# Nanobody substitutions against an XRE family transcriptional regulator

The target was an XRE family transcriptional regulator from *Limnoglobus roseus*.

Target sequence: MAAEQFRVTFADKLTALRVESGLTPQQLADKTGVPLATIRRLEAGKNKRSPSWGLVVRLAAGVGVPCRVFSVCWEQEEQAGETR

Starting nanobody, numbered sequentially along the chain: QVKLQESGGGLVQPGGSLRLSCASSVPAKLFPISGWYRQAPGKQRELVAGIRQGGRTHYADSVKGRFTISRDDAKNTVFLQMNSLTTEDTAVYYCNAVSLYNGEETDYWGQGTQVTVSS

Predicted structure:
């Protein structure tokens, strides 16, 4: 039996970094140009699609970190994105 | 310093129940995820159940329907209700919590509590 790992996700990191920056979701939206609804959806963690790289870059800039900080917790998509 | 303190372990007959508690010395809001792991003698430590800030849960297949993880943020405590126990559930159970700061994860572990299911 393979053990599943329970891991910190993109959603967990986005929320934590936003709060550490002292920003509400609306303030992050204003700062980055990312729609508020998108930030709320990303922080809810229910979206199975990975965010685009451009979106990650904008959010990372908004919370003051290199964009690679967000890549630690990506779930593997079934080969669709990585085989191209 | 962050400390996690497990309690509630012990000896129980097959079919019985136990409730494990994990109290944190710091506010639970600092942990986006918390969970319970177990390690039986001669085996690797495995995830039993996890819970996210906001309440979403995850369970190992072997415990689904029998175990329930929950958290009480006002008490800074995570619980594991274990029902319908079998001898296969015998292990040391460890509480885990993960903090984030500047995108860096830090794992905290309790010292473990023994659960023994035996006739």

All structures and binding outcomes here were predicted by computer rather than measured.

## 1. Q53I/N102S

Q53I/N102S was predicted to boost binding greatly and became the baseline. In CDR2, Gln53 had lacked a stable contact, whereas Ile53 lay against target Asp12, Thr15 and Ala16, plausibly covering the helix with a nonpolar side chain. In CDR3, Ser102 lost the backbone hydrogen bond from Asn102 to target Glu20. The nanobody also shifted, so neither substitution could be credited alone.

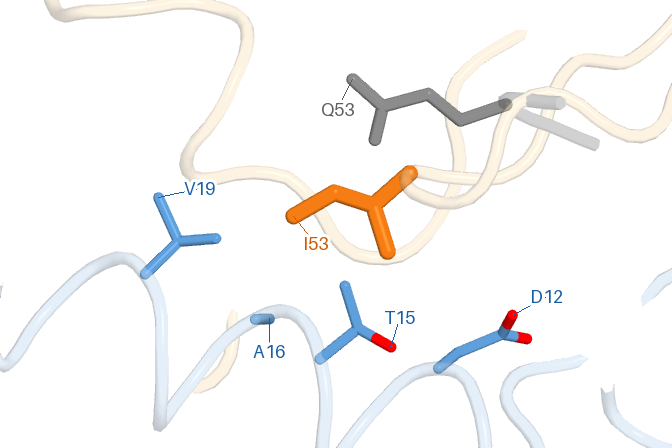
Q53I beside target Asp12, Thr15, Ala16 and Val19, with the old side chain gray, the new one orange and target residues blue. These views use one predicted model apiece and draw its polar contacts as dashes; only those that persist from model to model count as bonds in the text.

## 2. L30I/R52P/R56K

L30I/R52P/R56K was expected to hurt badly, and no reliable binding arrangement emerged. Arg52 in CDR2 had touched target Phe6, hydrogen-bonded to the Arg7 backbone and formed a salt bridge with Asp12. Proline can supply neither polar interaction, making it the likeliest cause. Leu30 had met target Glu20, and Arg56 had only grazed Ala44 and Gly45.

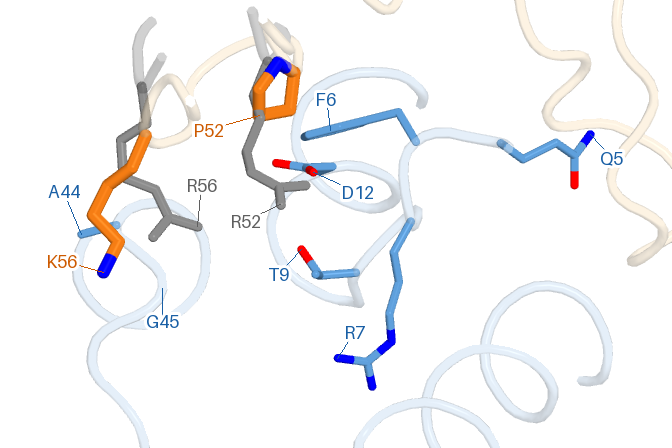
R52P and R56K near target Phe6, Arg7, Asp12, Ala44 and Gly45.

## 3. V98Y/L100E

Predicted binding fell sharply with V98Y/L100E, which left the placement uncertain. In the baseline's CDR3, Val98 rested on target Val8, and Leu100 on Lys13 and Leu17. Tyrosine may have been too bulky, or glutamate too costly to bury beside a leucine.

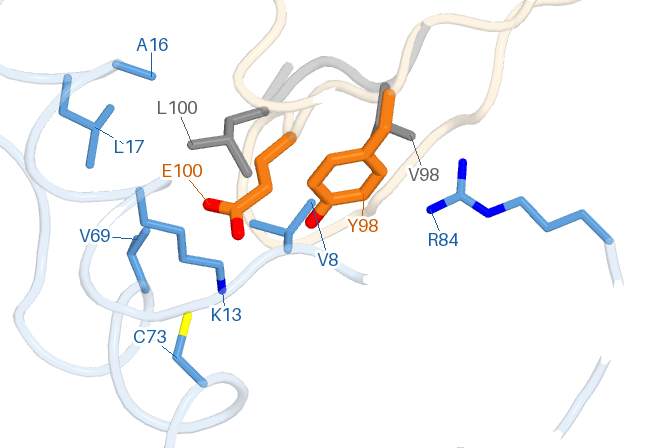
L100E and V98Y laid onto the earlier design's pose, near target Val8, Lys13 and Leu17.

## 4. K29Y/I33V

K29Y/I33V, both in CDR1, was predicted to diminish binding greatly. Tyr29 kept the lysine's contact with target Val19 and added Glu20, but Val33 reached only Phe6 and Val8, losing the isoleucine's contact with Arg7. The nanobody moved, and Leu100 left target Leu17. The shorter side chain at 33 may have fitted the target loop less snugly.

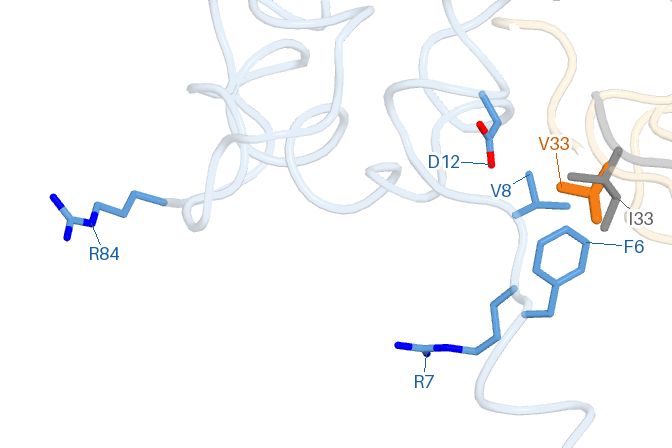
I33V beside target Phe6, Arg7 and Val8.

## 5. P32A/G54N

P32A/G54N was expected to help and was carried forward as the baseline. Pro32 had touched target Val8, Asp12 and Ala16, while Ala32 kept only Val8. Asn54, replacing a glycine with no lasting contact, hydrogen-bonded to the backbone of target Glu43 and Ala44, and Leu100 regained a contact with target Ala16. The new bonds plausibly outweighed the lost CDR1 contacts.

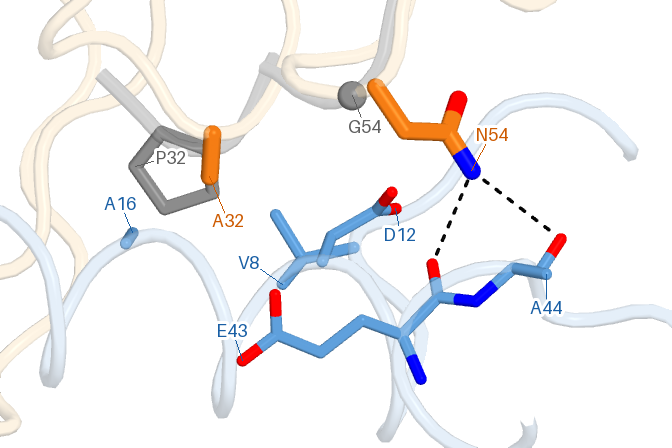
P32A and G54N with target Val8, Asp12, Ala16, Glu43 and Ala44.

## 6. I33E/L100F

I33E/L100F was expected to hurt severely and gave no dependable model of the complex. Ile33 had covered target Phe6, Arg7 and Val8, and Leu100 had covered Lys13, Ala16 and Leu17. A charge in the first, largely nonpolar patch or a rigid ring in the second could have been responsible.

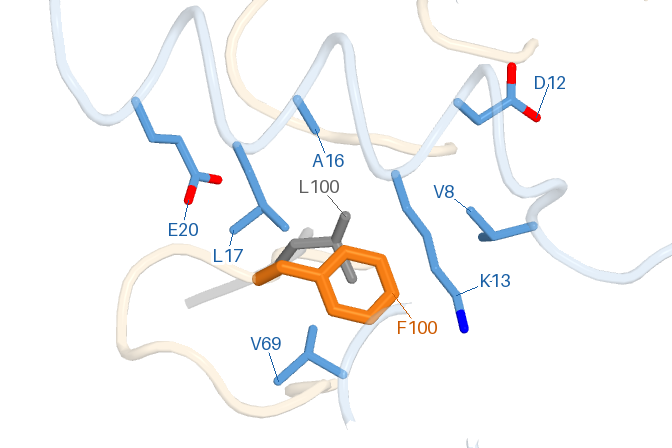
L100F near target Lys13, Ala16 and Leu17.

## 7. A32W/I53M/G103Y

A large drop in binding was predicted for A32W/I53M/G103Y. Trp32 extended beyond target Val8 to Lys13, Ala16 and Leu17, and Tyr103 met Val65, Pro66 and Val69, where glycine had made little contact. However, Met53 lost target Thr15, the nanobody shifted, and the Asn54 hydrogen bonds disappeared. The added bulk apparently displaced more useful interactions.

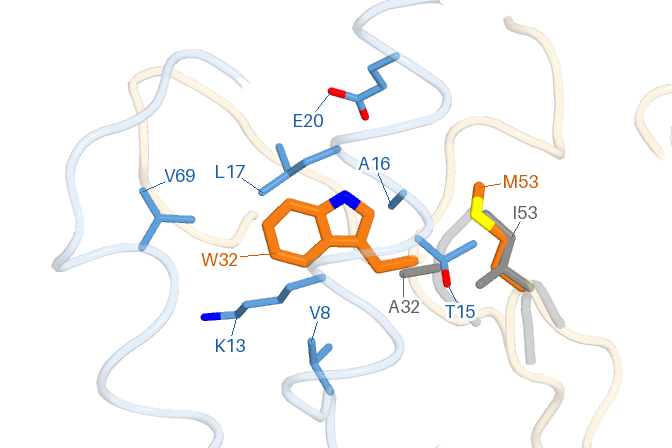
A32W and I53M with target Val8, Lys13, Thr15, Ala16 and Leu17.

## 8. A32Q/H58T

A32Q/H58T was predicted to diminish binding markedly. Thr58 touched target Phe6 as histidine had, but Gln32 only brushed Val8, which alanine had contacted directly. Ile53 also lost target Thr15 and Ala16. Like tryptophan, glutamine may have been too large for position 32.

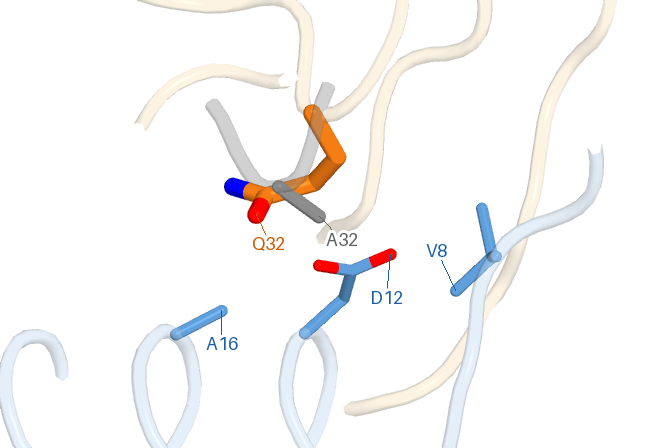
A32Q near target Val8, Asp12 and Ala16.

## 9. S34F/L100H

S34F/L100H was expected to hurt. Phe34 in CDR1, like the serine, scarcely reached target Phe6. His100 kept target Lys13 but lost Ala16 and Leu17, and the salt bridge from the nanobody's Glu105 to target Lys13 vanished. A polar ring probably suited this patch less well than leucine.

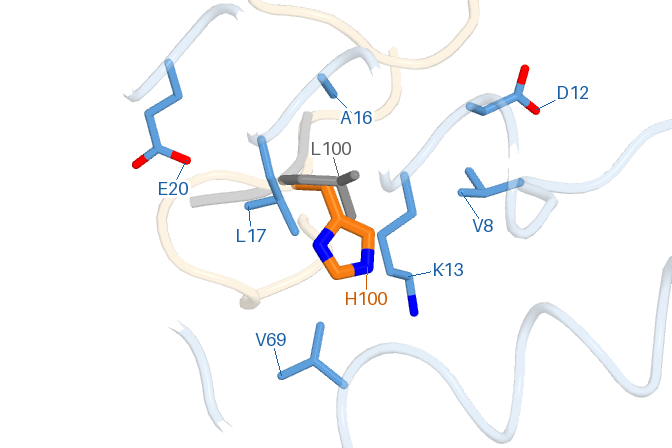
L100H near target Lys13, Ala16 and Leu17.

## 10. N54P/R56L

With N54P/R56L, binding was predicted to diminish greatly. Asn54 had hydrogen-bonded to the backbone of target Glu43 and Ala44, and Arg56 to that of Ala44 and Gly45. Neither replacement held a contact. Leucine removed a positive charge near target Lys46, but losing the hydrogen bonds seemingly mattered more.

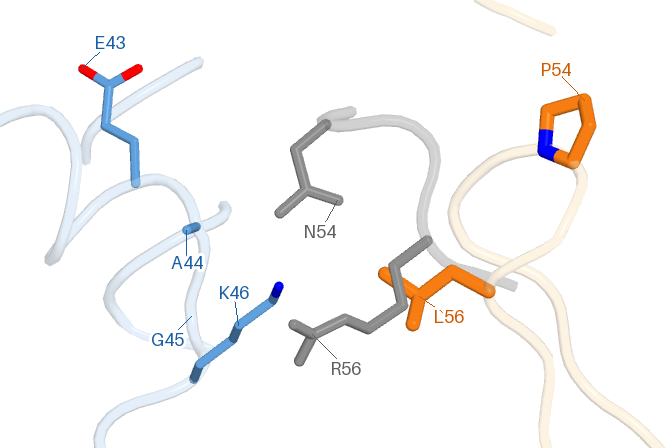
R56L and N54P beside target Glu43, Ala44, Gly45 and Lys46.

## 11. R52I/Y101T/S102M

R52I/Y101T/S102M was expected to hurt greatly, leaving no trustworthy bound arrangement. Tyr101 and Ser102 had been peripheral, near target Glu20. Suspicion therefore fell on Ile52, which could not reproduce the arginine's bonds to target Asp12 and the Arg7 backbone.

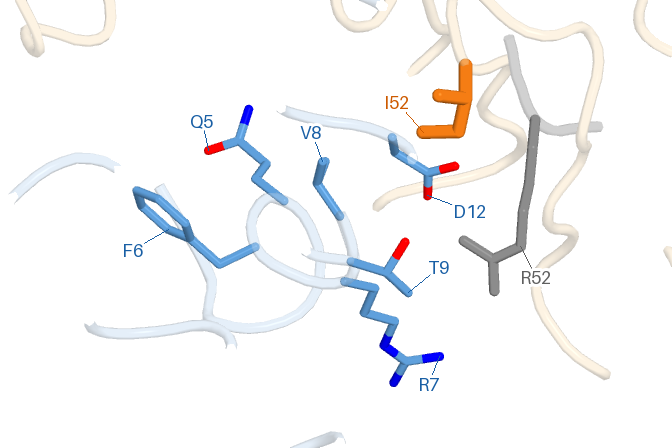
R52I near target Phe6, Arg7 and Asp12.

## 12. I33L/R52Y/N54R

I33L/R52Y/N54R was predicted to diminish binding steeply. Tyr52 preserved the hydrogen bond to target Arg7 but not the salt bridge to Asp12, which the nanobody's Arg56 took up. Arg54 kept the asparagine's backbone bonds and added contacts. Yet Leu33 retained only target Phe6, and Val98 and Glu105 also left target Val8. Uncovering that valine may have outweighed the gains.

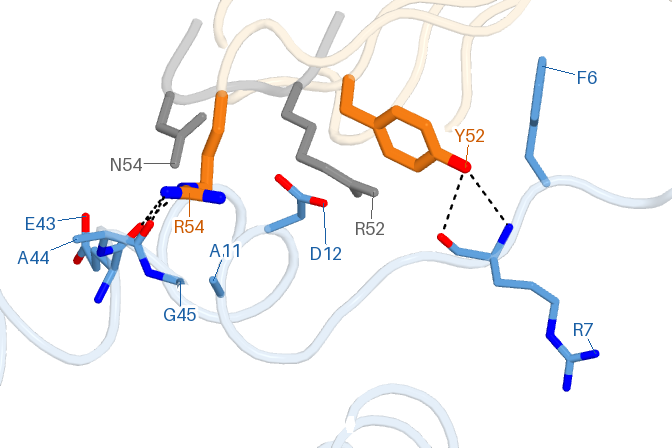
R52Y and N54R with target Phe6, Arg7, Asp12, Glu43 and Ala44.

## 13. H58E/L100M/Y101F

H58E/L100M/Y101F was predicted to boost binding and became the baseline. Glu58 still touched target Phe6, Met100 covered Lys13, Ala16 and Leu17 as leucine had, and Phe101 remained marginal at Glu20. Ile33 gained target Asp12. Flexible methionine may have fitted the helix better, but such similar contacts did not explain the gain.

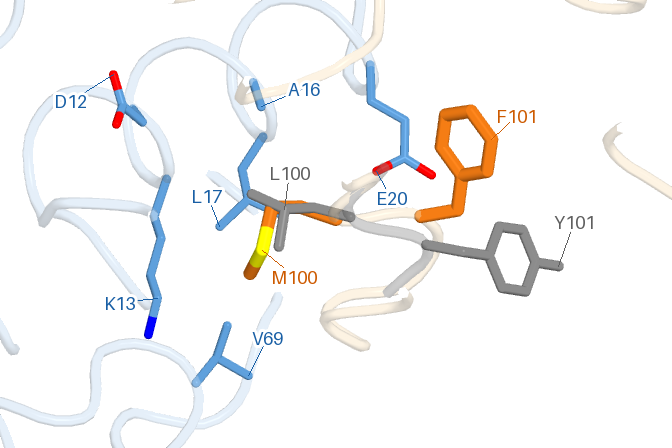
L100M and Y101F near target Lys13, Ala16, Leu17 and Glu20.

## 14. L30N/E105K

L30N/E105K was expected to hurt. Position 30 stayed at the edge of the interface. In CDR3, Lys105 still touched target Val8 but lost the glutamate's salt bridge to Lys13, a plausible cost of reversing the charge. Framework Tyr37 gained target Gln5 and Phe6, while Ala32 and Ile33 lost contacts.

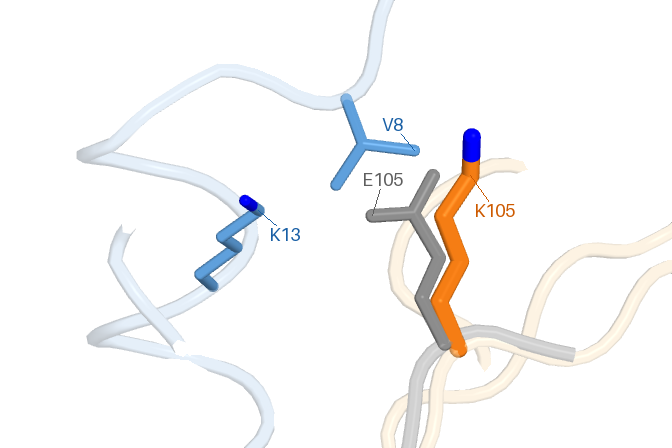
E105K beside target Val8 and Lys13.

## 15. G50T/N54R

Binding was predicted to diminish greatly with G50T/N54R. Thr50 in CDR2 met target Phe6 more closely than glycine had. Arg54 formed a salt bridge with target Asp12 and kept the Ala44 hydrogen bond, but lost the one to Glu43. The nanobody shifted and Ile33 left target Arg7 and Asp12, suggesting that the new contacts disturbed the existing fit.

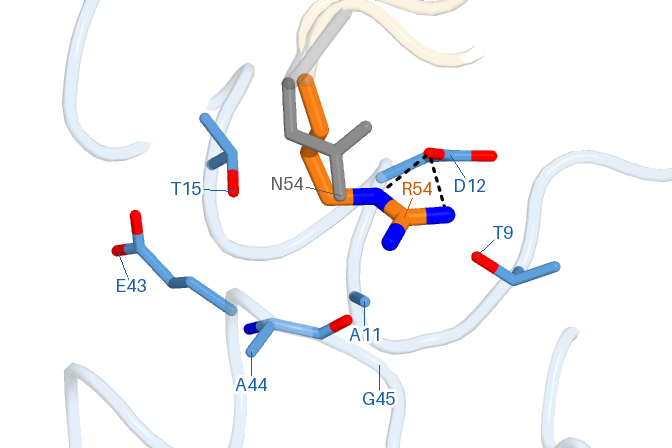
N54R with target Asp12, Thr15, Glu43 and Ala44.

## 16. S34V/G103L

S34V/G103L was expected to hurt. Val34 lost the serine's faint contact with target Phe6, while Leu103 reached Val65. Although Tyr37 gained target Gln5 and Phe6, Ala32 lost Val8 and Asp12, and Ile33 lost Arg7. Gains at the edges again seemed to come at the expense of CDR1.

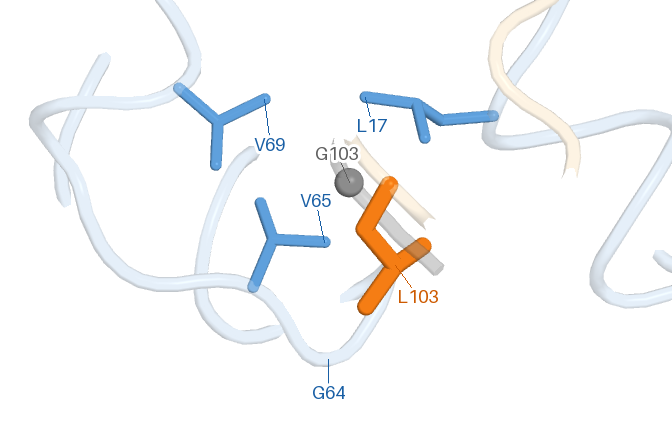
G103L near target Leu17, Val65 and Val69.

## 17. R52K/V98Y/M100Q

R52K/V98Y/M100Q was predicted to diminish binding severely, and its placement was unresolved. Lys52 kept the charge that had paired with target Asp12 but lacked arginine's broad hydrogen-bonding group. Tyr98 may have crowded target Val8, and Gln100 replaced the nonpolar cover of Ala16 and Leu17 with an amide. Any of these could have contributed.

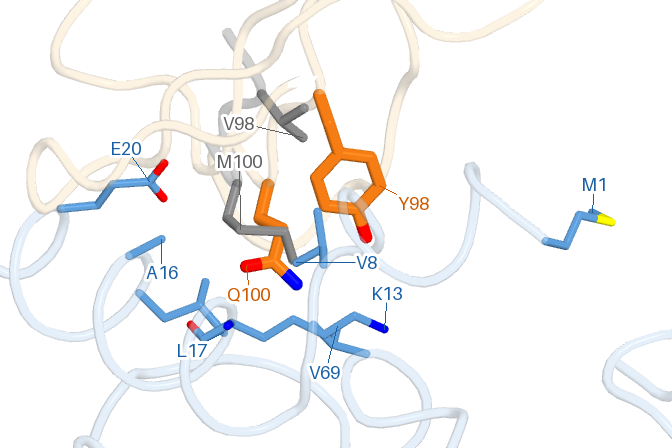
M100Q and V98Y near target Val8, Lys13, Ala16 and Leu17.

## The final design and what the target favored

The best design was variant 13, carrying P32A/Q53I/G54N/H58E/L100M/Y101F/N102S. Its interface was modelled with confidence, and it was predicted to bind far better than the starting nanobody.

Final sequence: QVKLQESGGGLVQPGGSLRLSCASSVPAKLFAISGWYRQAPGKQRELVAGIRINGRTEYADSVKGRFTISRDDAKNTVFLQMNSLTTEDTAVYYCNAVSMFSGEETDYWGQGTQVTVSS

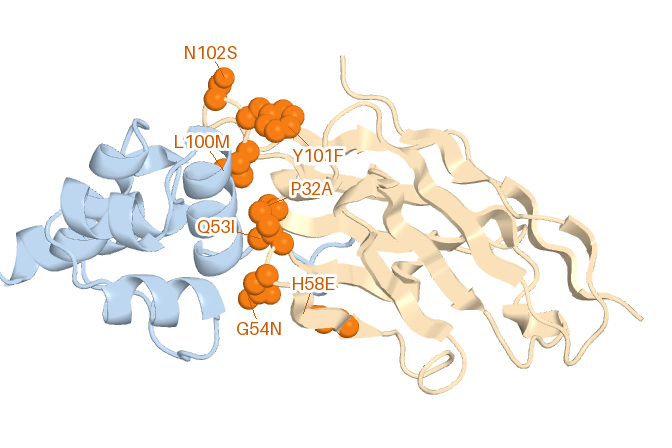
The final complex, with the target pale blue, the nanobody pale orange and side chains that differ from the start as orange spheres.

Because substitutions always came in groups, preferences at single positions remained inferences. The predictions favored close, mostly nonpolar cover of the target's Phe6–Val8 loop by Ile33, Leu47 and Val98, with a small residue at 32. Along the adjoining target helix, they favored aliphatic side chains: Ile53 against Thr15, Ala16 and Val19, and methionine or leucine at 100 against Lys13, Ala16 and Leu17.

The favored polar contacts were Arg52 with target Asp12 and the Arg7 backbone, Asn54 and Arg56 with the target backbone from Glu43 to Gly45, and Glu105 with target Lys13.

The predictions argued against replacing Arg52 or Ile33, even conservatively, against polar or aromatic residues at 100, and against a positive charge at 105. They also disfavored bulk at 32, 54, 98 or 103, where any extra contacts came with losses elsewhere in the interface.